The starting design was an antibody Fv, with a heavy chain (HC) and a light chain (LC), positioned against a PepSY domain-containing protein from Roseivivax, or possibly one domain of it. All structures and effects described here were computed, and none was measured experimentally.

Target sequence: MTRSALAALLAALCPVPASAQQDASRPETGRADIVRIMDVLAGIRCEIAPDDIEPTRSGYALHDVLCPDGRYEIVLDDSLQITDRRRQ

Starting design: VH: EVHLVESGGALVKPGGSLKLSCAASGFIFSITKLSWVRQTPDKRLEWVATIRAGGENTYYPDSVKGQFTISRDNAKNTLYLQMSSLKSEDTAMYYCSIRQFGGKDYWGQGTSVTVSS VL: DVLMTQTPLSLPVSLGDQASISCKSSQSLKGSDGKRGLEWYLQKPGQSPKLLVYKVSDRESGVPDRFSGSGSGTDFTLKISRVEAEDLGTYYCFQKALRPRAFGGGTKLEIK

Here is the predicted structure of the unmutated complex.
């Protein structure tokens, strides 16, 4: 086998890019994740509807979050920590 | 397996009142945001009300604010729309609708409201 | 309020044709990061409306790849690369990026 055949074989042996595995292993929001996210927001007296929870590659985007002082767009990381908060 | 069934549509005179119902099954009703959308005879669609899970937070466009009241009974898995002071422009097919987690969208078959002298 | 203007109002086609439907908003919907707020619905005769495309370009489960959405800001387009009989009906764009949320006036896709 030539050096080119070995390189082609190595490329075939690494067909799954890290980004594809990260995307495939990115947990879909299930019932338990929905409940945990709603509990996090309840801790700061905010409320969200489940259909406003959007999974992202690095966590969650939370839309139309109702808080006592207004409505927010909130970003959570994979550990459900608030990393950004923008008033609408 | 999600089912939404509207009822209560009728012929009413201008100035009259009507209460619509939407019986729901196949999902966790108590945490789901619920909406009413109407379709007028010219086929235009208009969102007319949304209610959040707790039942206390409701939203309306200016066209029906103060005229329509959305409510829910989580024990009966039922959504309501109380309509008052009805006018000819309120003539429409009224749908209840939900969006579940993951973007899945469901509408009922609608109930017909006609406001005519 | 945000006005959503669809053109054409009626789009007669032959089966197998390409079709293109335009939706323009009176205010910007924040295209790149705000894609979530623009959707397309199809209402087939005798049925309630059904979600076809969300986030401008994402097809709902079961929607064929001959449907494609595009656009940003104020200008959005739905294309059907090869119209089939099951595609006939009325198409609506819908925005939920700005309050109040609003539908477009509809485009009827019908046989010539």
């Amino acid at each position: 086998m030539t050096r080119s055949a070995l390189a082609a074989l190595l490329a075939a042996l690494c067909p799954v890019p890290a980004s594809a595995q990260q995307d495939a292993s990115r947990p879909e929001t299930g019932r338990a994740d929905i409940v945990r996210i709603m509990d996090v927001l309840a801790g700061i007296r905010c409320e969200i509807a489940p259909d406003d929870i959007e999974p992202t590659r690095s966590g969650y985007a939370l839309h139309d979050v109702l808080c006592p002082d207004g409505r927010y767009e909130i970003v959570l990381d994979d550990s459900l920590q608030i990393t950004d908060r923008r008033r609408q | 397996e999600v089912h939404l069934v509207e009822s209560g549509g009728a012929l009413v005179k201008p100035g009259g009142s009507l209460k619509l119902s939407c019986a729901a099954s196949g999902f966790i009703f108590s945490i789901t945001k619920l909406s009413w959308v109407r379709q007028t005879p010219d086929k235009r669609l208009e969102w007319v009300a949304t209610i959040r899970a707790g039942g206390e937070n409701t939203y309306y466009p200016d066209s029906v604010k103060g005229q329509f009241t959305i409510s829910r009974d989580n024990a009966k898995n039922t959504l309501y729309l109380q309509m008052s002071s009805l006018k000819s422009e309120d003539t429409a097919m009224y749908y209840c609708s939900i969006r579940q987690f993951g973007g899945k969208d469901y509408w009922g078959q609608g109930t017909s409201v006609t406001v005519s002298s | 309020d945000v006005l959503m203007t669809q053109t054409p109002l009626s789009l007669p086609v032959s089966l197998g044709d390409q079709a293109s439907i335009s939706c323009k908003s009176s205010q910007s919907l924040k295209g790149s990061d705000g894609k979530r707020g623009l959707e397309w619905y199809l209402q087939k005769p005798g049925q309630s409306p059904k979600l076809l495309v969300y986030k401008v370009s994402d097809r709902e489960s079961g929607v064929p790849d001959r449907f494609s959405g595009s656009g940003s800001g104020t200008d959005f387009t739905l294309k059907i690369s090869r119209v089939e009989a099951e595609d006939l009906g009325t198409y609506y764009c819908f925005q939920k990026a700005l309050r109040p949320r609003a539908f477009g006036g509809g485009t009827k896709l019908e046989i010539k």

Numbering runs sequentially along each chain. The Fv sat on a largely acidic surface and met it with basic side chains. HC K33 formed salt bridges with target D51 and D52, HC R52 with E47 and D64, LC K55 with E54, and LC R99 with D64. HC R99 lay against target D51, while HC R52 and LC R99 both came near the like-charged target R71. Nonpolar contact came from HC I31 on target P50 and HC F101 on target I34 and P55.

Each mutant was compared with the parent sequence, meaning the best design up to that point.

## Mutant 1

HC R99Q/F101I changed two residues in CDR-H3, the arginine beside target D51 and the phenylalanine on target I34 and P55. The predicted effect was strongly negative. The model could not place the Fv reliably, so new contacts were unknown. Losing a positive charge beside an aspartate, or a broad ring on a nonpolar patch, could each have been responsible.

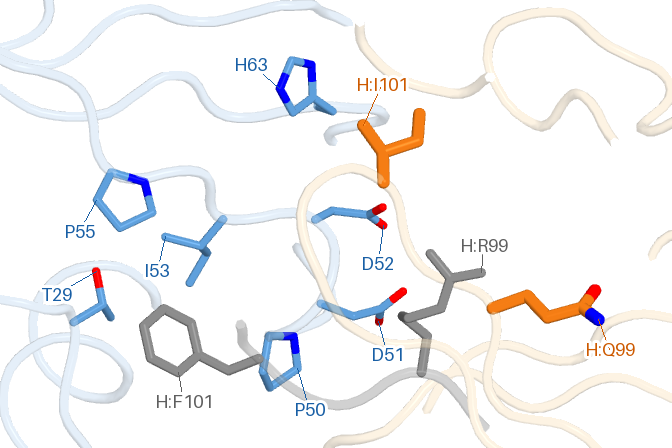
HC R99Q/F101I on the parent's pose near target P50, D51 and P55, with old side chains gray, new ones orange and target residues blue. The close-ups each come from a single predicted structure, whose polar contacts are dashed; the text goes by what most predictions agree on, which may be fewer bonds.

## Mutant 2

HC K33N/R99N/F101Y replaced the CDR-H1 lysine paired with target D51 and D52, along with the same two CDR-H3 residues. By the model, this mutant was far less likely to bind, and no dependable pose emerged. Tyrosine preserves the ring, but asparagine is short and neutral, so the acidic pair may have been left without partners.

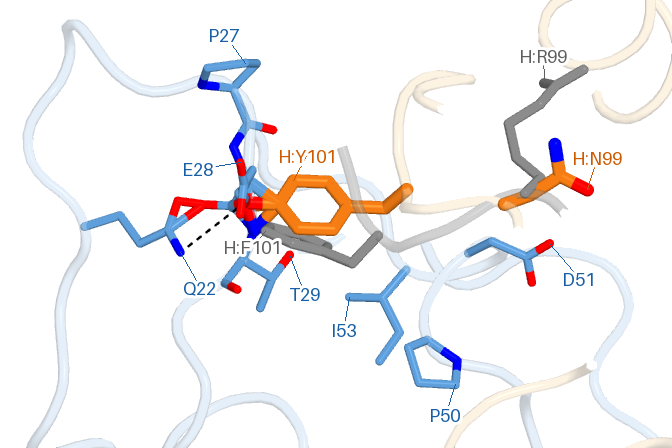
HC R99N/F101Y near target E28, P50, D51 and I53.

## Mutant 3

The substitutions were HC A53Q/Q100E and LC S32F. HC A53 had grazed target E47, HC Q100 had grazed D51, and LC S32, in CDR-L1, had no lasting contact. The predicted effect was positive, and this became the parent sequence.

In a shifted pose, HC Q53 lay against target E47 and A49 and hydrogen-bonded to the I48 backbone. LC F32 rested on target E73 and R86, whose long side chains can support a ring. HC E100 remained marginal, while HC F101 gained target R31 and HC K33 lost its bridge to D51. Larger side chains probably helped by reaching unused surface.

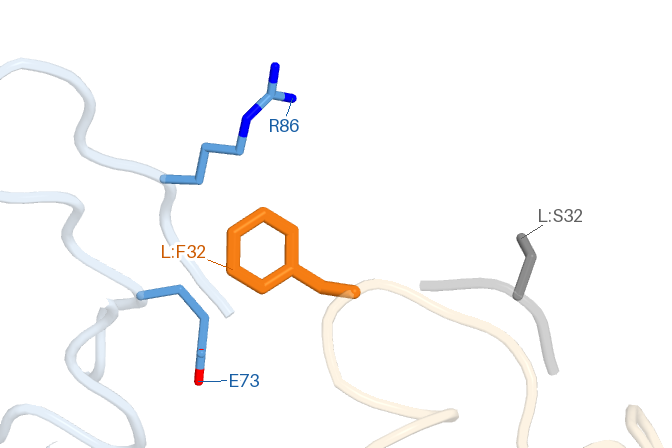
LC S32F with target E73 and R86, the old binder overlaid on the new pose.

## Mutant 4

LC G37R/D58R put arginines into CDR-L1 and CDR-L2, at positions with no steady hold on the target. The model made this mutant less likely to bind. LC R37 met target H63 and bridged to E73, but LC R58 found no partner, the pose moved, and HC F101 left target R31. A new salt bridge may not repay the rearrangement that accompanies it.

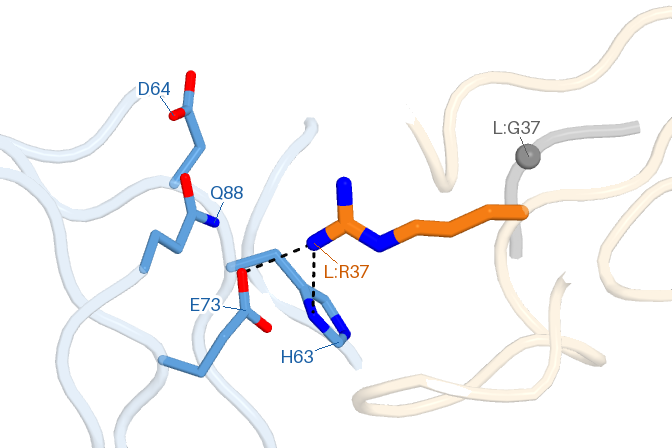
LC G37R near target H63, D64 and E73.

## Mutant 5

LC K30R/G31M/K35R altered three CDR-L1 residues, none in regular contact with the target. The predicted effect was negative. LC R35 only brushed target E54, and the other two stayed clear. The contacts did not explain the decline.

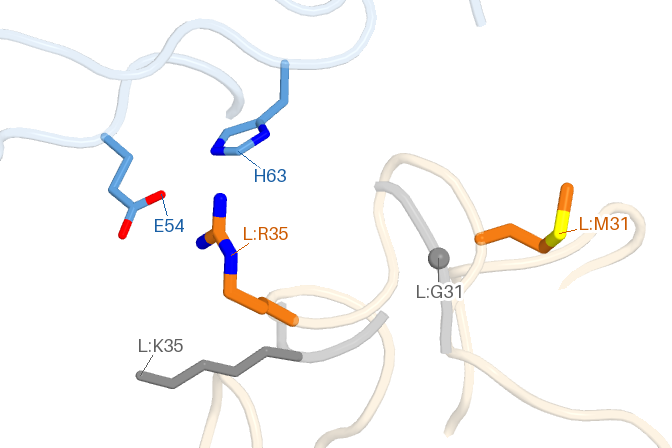
LC G31M/K35R near target E54 and H63.

## Mutant 6

HC G26P/I31S changed a CDR-H1 glycine away from the interface and the isoleucine that covered target M38 and P50. Binding became much less likely, by the model, which settled on no convincing pose. Serine is too small and polar to cover such a patch well, though proline could also have distorted the loop.

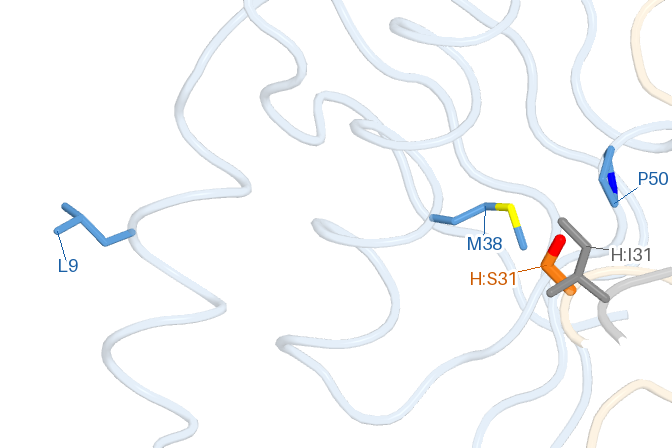
HC I31S near target M38 and P50.

## Mutant 7

LC G31M/K35R/G37R recombined earlier substitutions at positions where the parent made no stable contact. The predicted effect was negative.

LC M31 touched target E73, LC R35 bridged to E54, and LC R37 bridged to D52 and met H63. However, the pose shifted, HC I31 came off target M38 and P50, and LC R36 lost a bridge to D52. The light chain's gains may have cost more valuable nonpolar contact on the heavy chain.

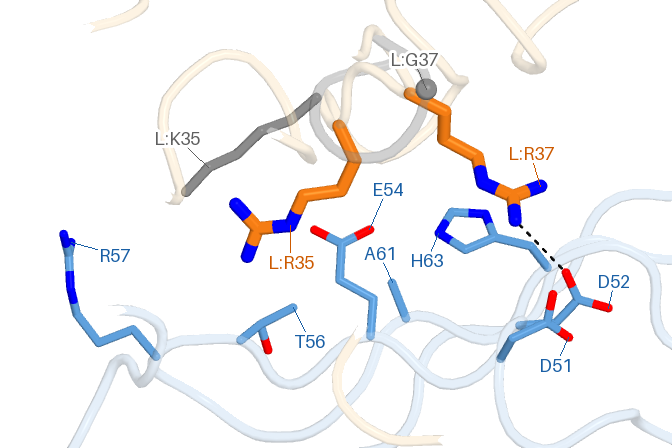
LC K35R/G37R near target D52, E54 and H63, the old binder overlaid on the new pose.

## Mutant 8

HC G102K/G103S replaced two CDR-H3 glycines that skimmed target R26, and LC R59G removed a noncontacting arginine. The predicted effect was essentially neutral, and the parent sequence was kept. None of the new residues engaged the target, and HC I28 took over contact with target R31 from HC F101. These positions seemed to contribute little in this pose.

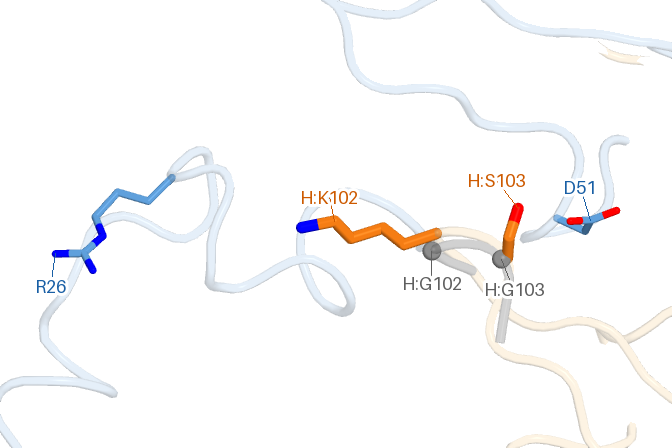
HC G102K/G103S near target R26 and D51.

## Mutant 9

HC R99V came with LC Y54W/S61P. HC R99 had adjoined target D51, the framework residue LC Y54 had leaned on target R26, and LC S61 had been free. The model gave a large negative effect and an uncertain placement. Valine offers an aspartate neither charge nor hydrogen bonds, although the bulkier tryptophan or the proline may have shared the blame.

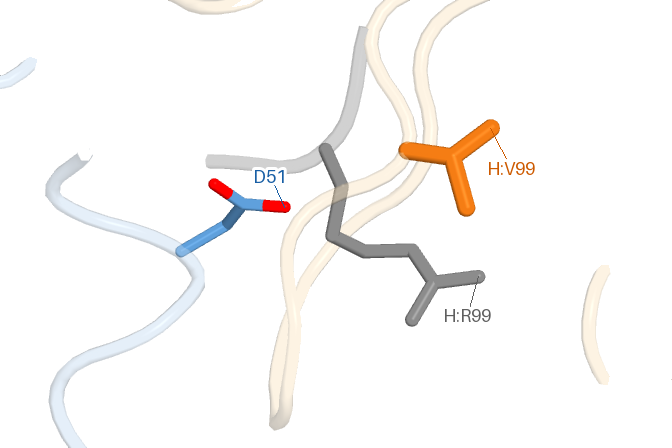
HC R99V beside target D51, on the parent's pose.

## Mutant 10

HC R52K/Q53K/R99S changed the residue beside target D51 and two in CDR-H2. HC R52 had engaged both the side chains and backbones of target E47 and D64, and HC Q53 had bonded to the I48 backbone. This mutant was far less likely to bind, by the model, and had no trustworthy pose. Lysine keeps the charge but lacks arginine's flat, branched set of hydrogen-bond donors. That loss could not be separated from the other two changes.

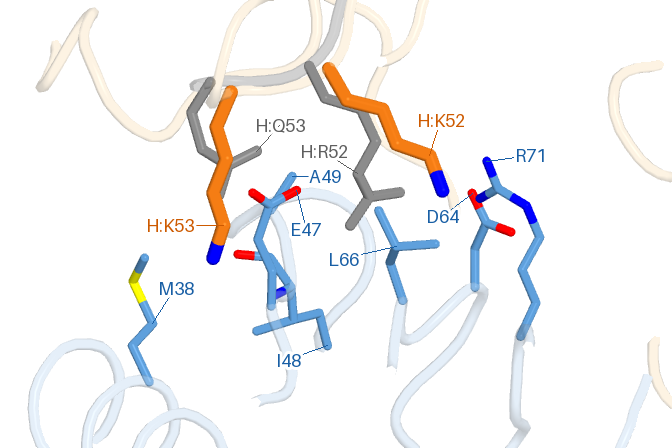
HC R52K/Q53K near target E47, I48 and D64, on the parent's pose.

## Mutant 11

HC R52I/R99K and LC Y54D replaced the partners of target E47 and D64, of D51, and of R26, respectively. The predicted effect was sharply negative, with the binding mode unresolved. A positive charge at HC 99 was not enough in this combination. Isoleucine cannot form the polar bonds of HC R52, and the aspartate brought negative charge toward an acidic target.

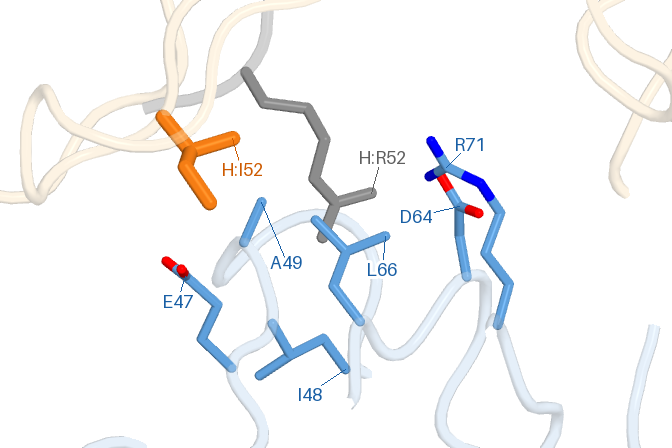
HC R52I near target E47, D64 and L66.

## Mutant 12

HC T32L and LC D58R altered CDR-H1 and CDR-L2 residues that had no persistent target contact. By the model, the mutant was more likely to bind, and it became the parent sequence.

HC L32 settled on target P50, while LC R58 bridged to target E28 and hydrogen-bonded to the A24 backbone. As the pose shifted, LC Y54 also bonded to E28 and the HC G102 backbone to D51, though HC F101 gave up G30, I53 and P55. LC R58 had been idle in mutant 4, so its value apparently depended on a pose that brought this target loop within reach.

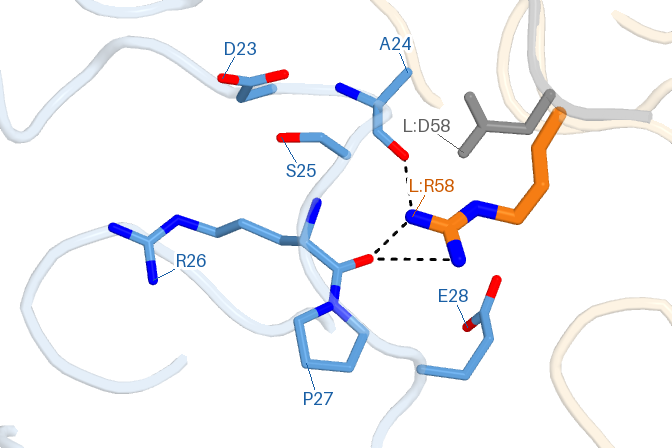
LC D58R near target A24, R26 and E28, the old binder overlaid on the new pose.

## Mutant 13

LC F32S/R58E removed the ring lying on target E73, V75 and R86 and reversed the charge facing E28. The predicted effect was negative. Neither new residue held the target, and LC Y54 lost its bond to E28. Salt bridges from HC R99 to target D51 and LC R36 to D52 appeared but did not compensate. Serine probably lacked the reach, and glutamate would be repelled by target E28.

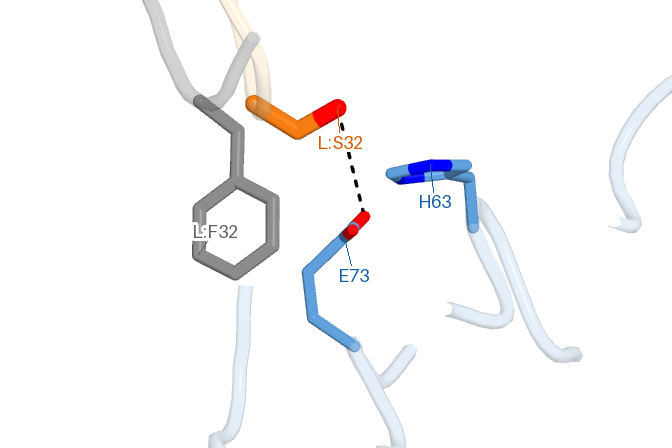
LC F32S near target H63 and E73, the old binder overlaid on the new pose.

## Mutant 14

HC F101R came with LC D33E/Y54E. HC F101 had touched target R31, I34 and P50, LC D33 had sat near the like-charged E54, and LC Y54 had bonded to E28. The model judged binding far less likely.

The pose moved. HC R101 retained target I34 and P50 and bridged to E28, LC E33 made no contact, and LC E54 ended up near target D51. That meeting of two acids was a plausible cause, along with the lost aromatic rings and the broken bond between HC G102 and target D51.

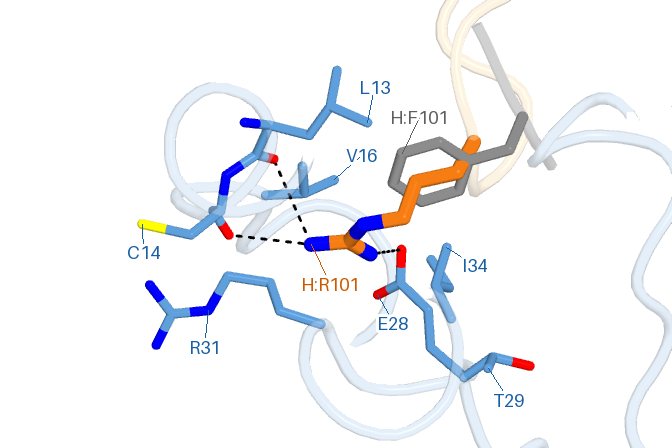
HC F101R near target E28, R31 and I34, the old binder overlaid on the new pose.

## Mutant 15

HC R52V/R99M and LC K55F put nonpolar side chains in place of the arginines at target E47/D64 and D51 and a lysine now just skirting E54. The predicted effect was negative and large, and the Fv had no well-defined position. Target carboxylates are costly to bury without polar partners, which may explain the result.

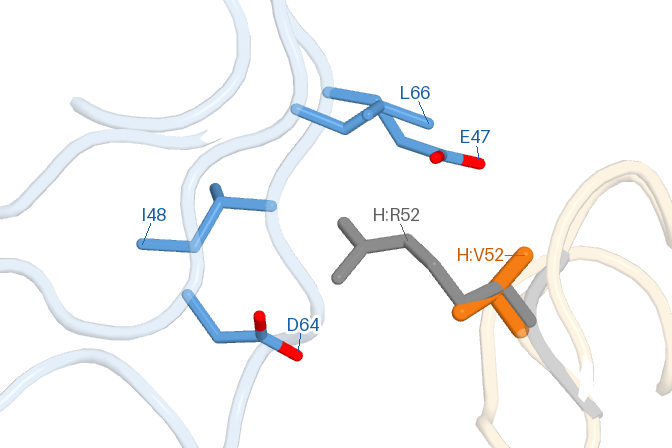
HC R52V near target E47, D64 and L66, on the parent's pose.

## Mutant 16

The substitutions were HC G54K and LC R36N/K55R. HC G54 had been at the edge of target E47, LC R36 had bridged to E54, and LC K55 had only brushed E54. The mutant was more likely to bind, by the model, and was carried forward as the parent sequence.

LC R55 bridged to target E28, hydrogen-bonded to the I53 backbone and lay along E54. HC K54 stayed peripheral and LC N36 made no contact. HC R99 gained a bridge to target D51 as HC G102 lost its bond there, and LC F32 reached R85. Arginine's ability to link a carboxylate and a backbone carbonyl was a likely contributor, though LC K55R was not tested alone.

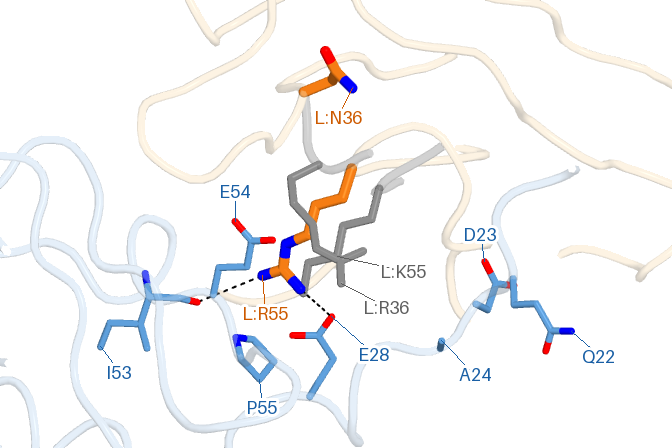
LC R36N/K55R near target E28, I53 and E54.

## Mutant 17

HC Y59D/R99F and LC R55N changed a tyrosine by now out of contact, the arginine bridging to target D51, and the arginine linking E28, I53 and E54. A strongly negative effect was predicted. The Fv adopted a different pose, with HC D59 clear of the target, HC F99 scarcely meeting D51, and LC N55 scarcely meeting E54. Removing charged anchors from both chains probably undid the original arrangement.

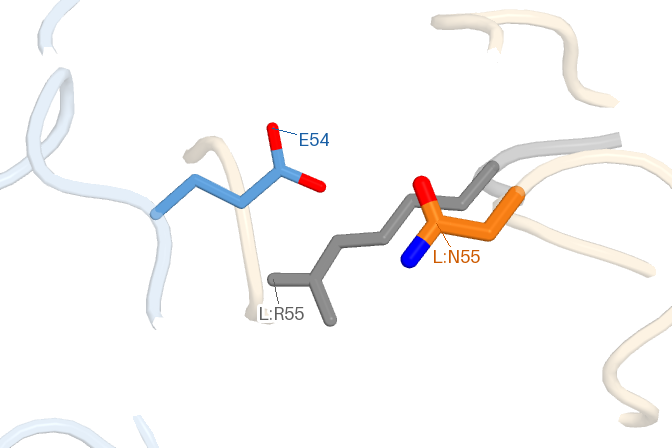
LC R55N near target E54, the old binder overlaid on the new pose.

## Mutant 18

HC Q53D/R99G and LC R58F replaced the glutamine at target E47, I48 and A49, the arginine paired with D51, and the arginine holding E28 and the R26 backbone. By the model, binding was much less likely, and no pose was credible. Aspartate would face the acidic target E47, while neither glycine nor phenylalanine can sustain a salt bridge.

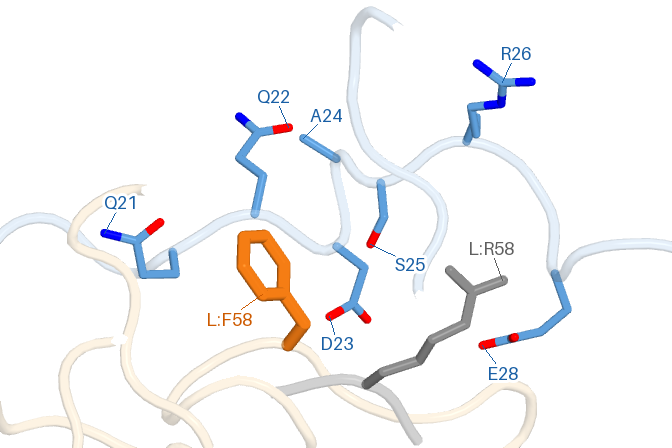
LC R58F near target R26 and E28, on the parent's pose.

## The final design and the target's preferences

The best design was mutant 16, which carried HC T32L/A53Q/G54K/Q100E and LC S32F/R36N/K55R/D58R. The model placed it confidently and found it far more likely to bind than the starting design.

Final design: VH: EVHLVESGGALVKPGGSLKLSCAASGFIFSILKLSWVRQTPDKRLEWVATIRQKGENTYYPDSVKGQFTISRDNAKNTLYLQMSSLKSEDTAMYYCSIREFGGKDYWGQGTSVTVSS VL: DVLMTQTPLSLPVSLGDQASISCKSSQSLKGFDGKNGLEWYLQKPGQSPKLLVYRVSRRESGVPDRFSGSGSGTDFTLKISRVEAEDLGTYYCFQKALRPRAFGGGTKLEIK

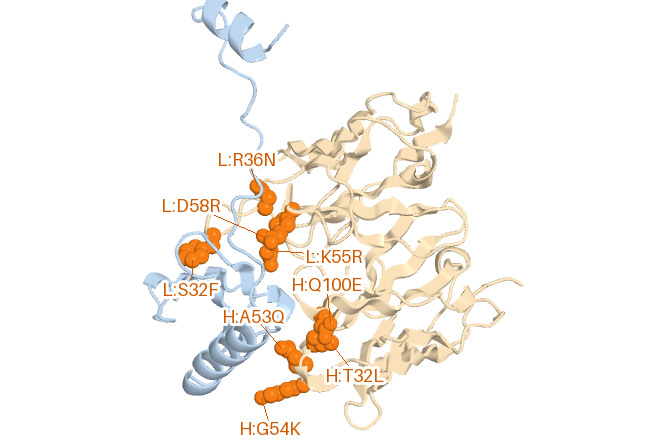
The final complex, with the target pale blue, the binder pale orange and side chains that differ from the start as orange spheres.

The predictions favored basic side chains facing the target's acids. HC R52 held target E47 and D64, HC K33 held D52 and D64, and LC R99 also reached D64. HC R99 and LC K96 paired with target D51, and LC R55 and R58 converged on E28, supported by LC Y54. Every mutant lacking HC R99 or R52 fared far worse, although each carried other substitutions too. An acid had a place at HC E100, opposite target R31.

The model also favored nonpolar cover from HC I31, L32 and F101 over target I34, M38 and P50, an aromatic LC F32 on the strands bearing E73, V75 and D84 to R86, and a neutral hydrogen-bonding HC Q53 at the I48 backbone. The predictions argued against removing the anchoring arginines, shrinking the nonpolar side chains, placing acids near target E28, E47 or D51, and adding CDR-L1 contacts that came at the heavy chain's expense.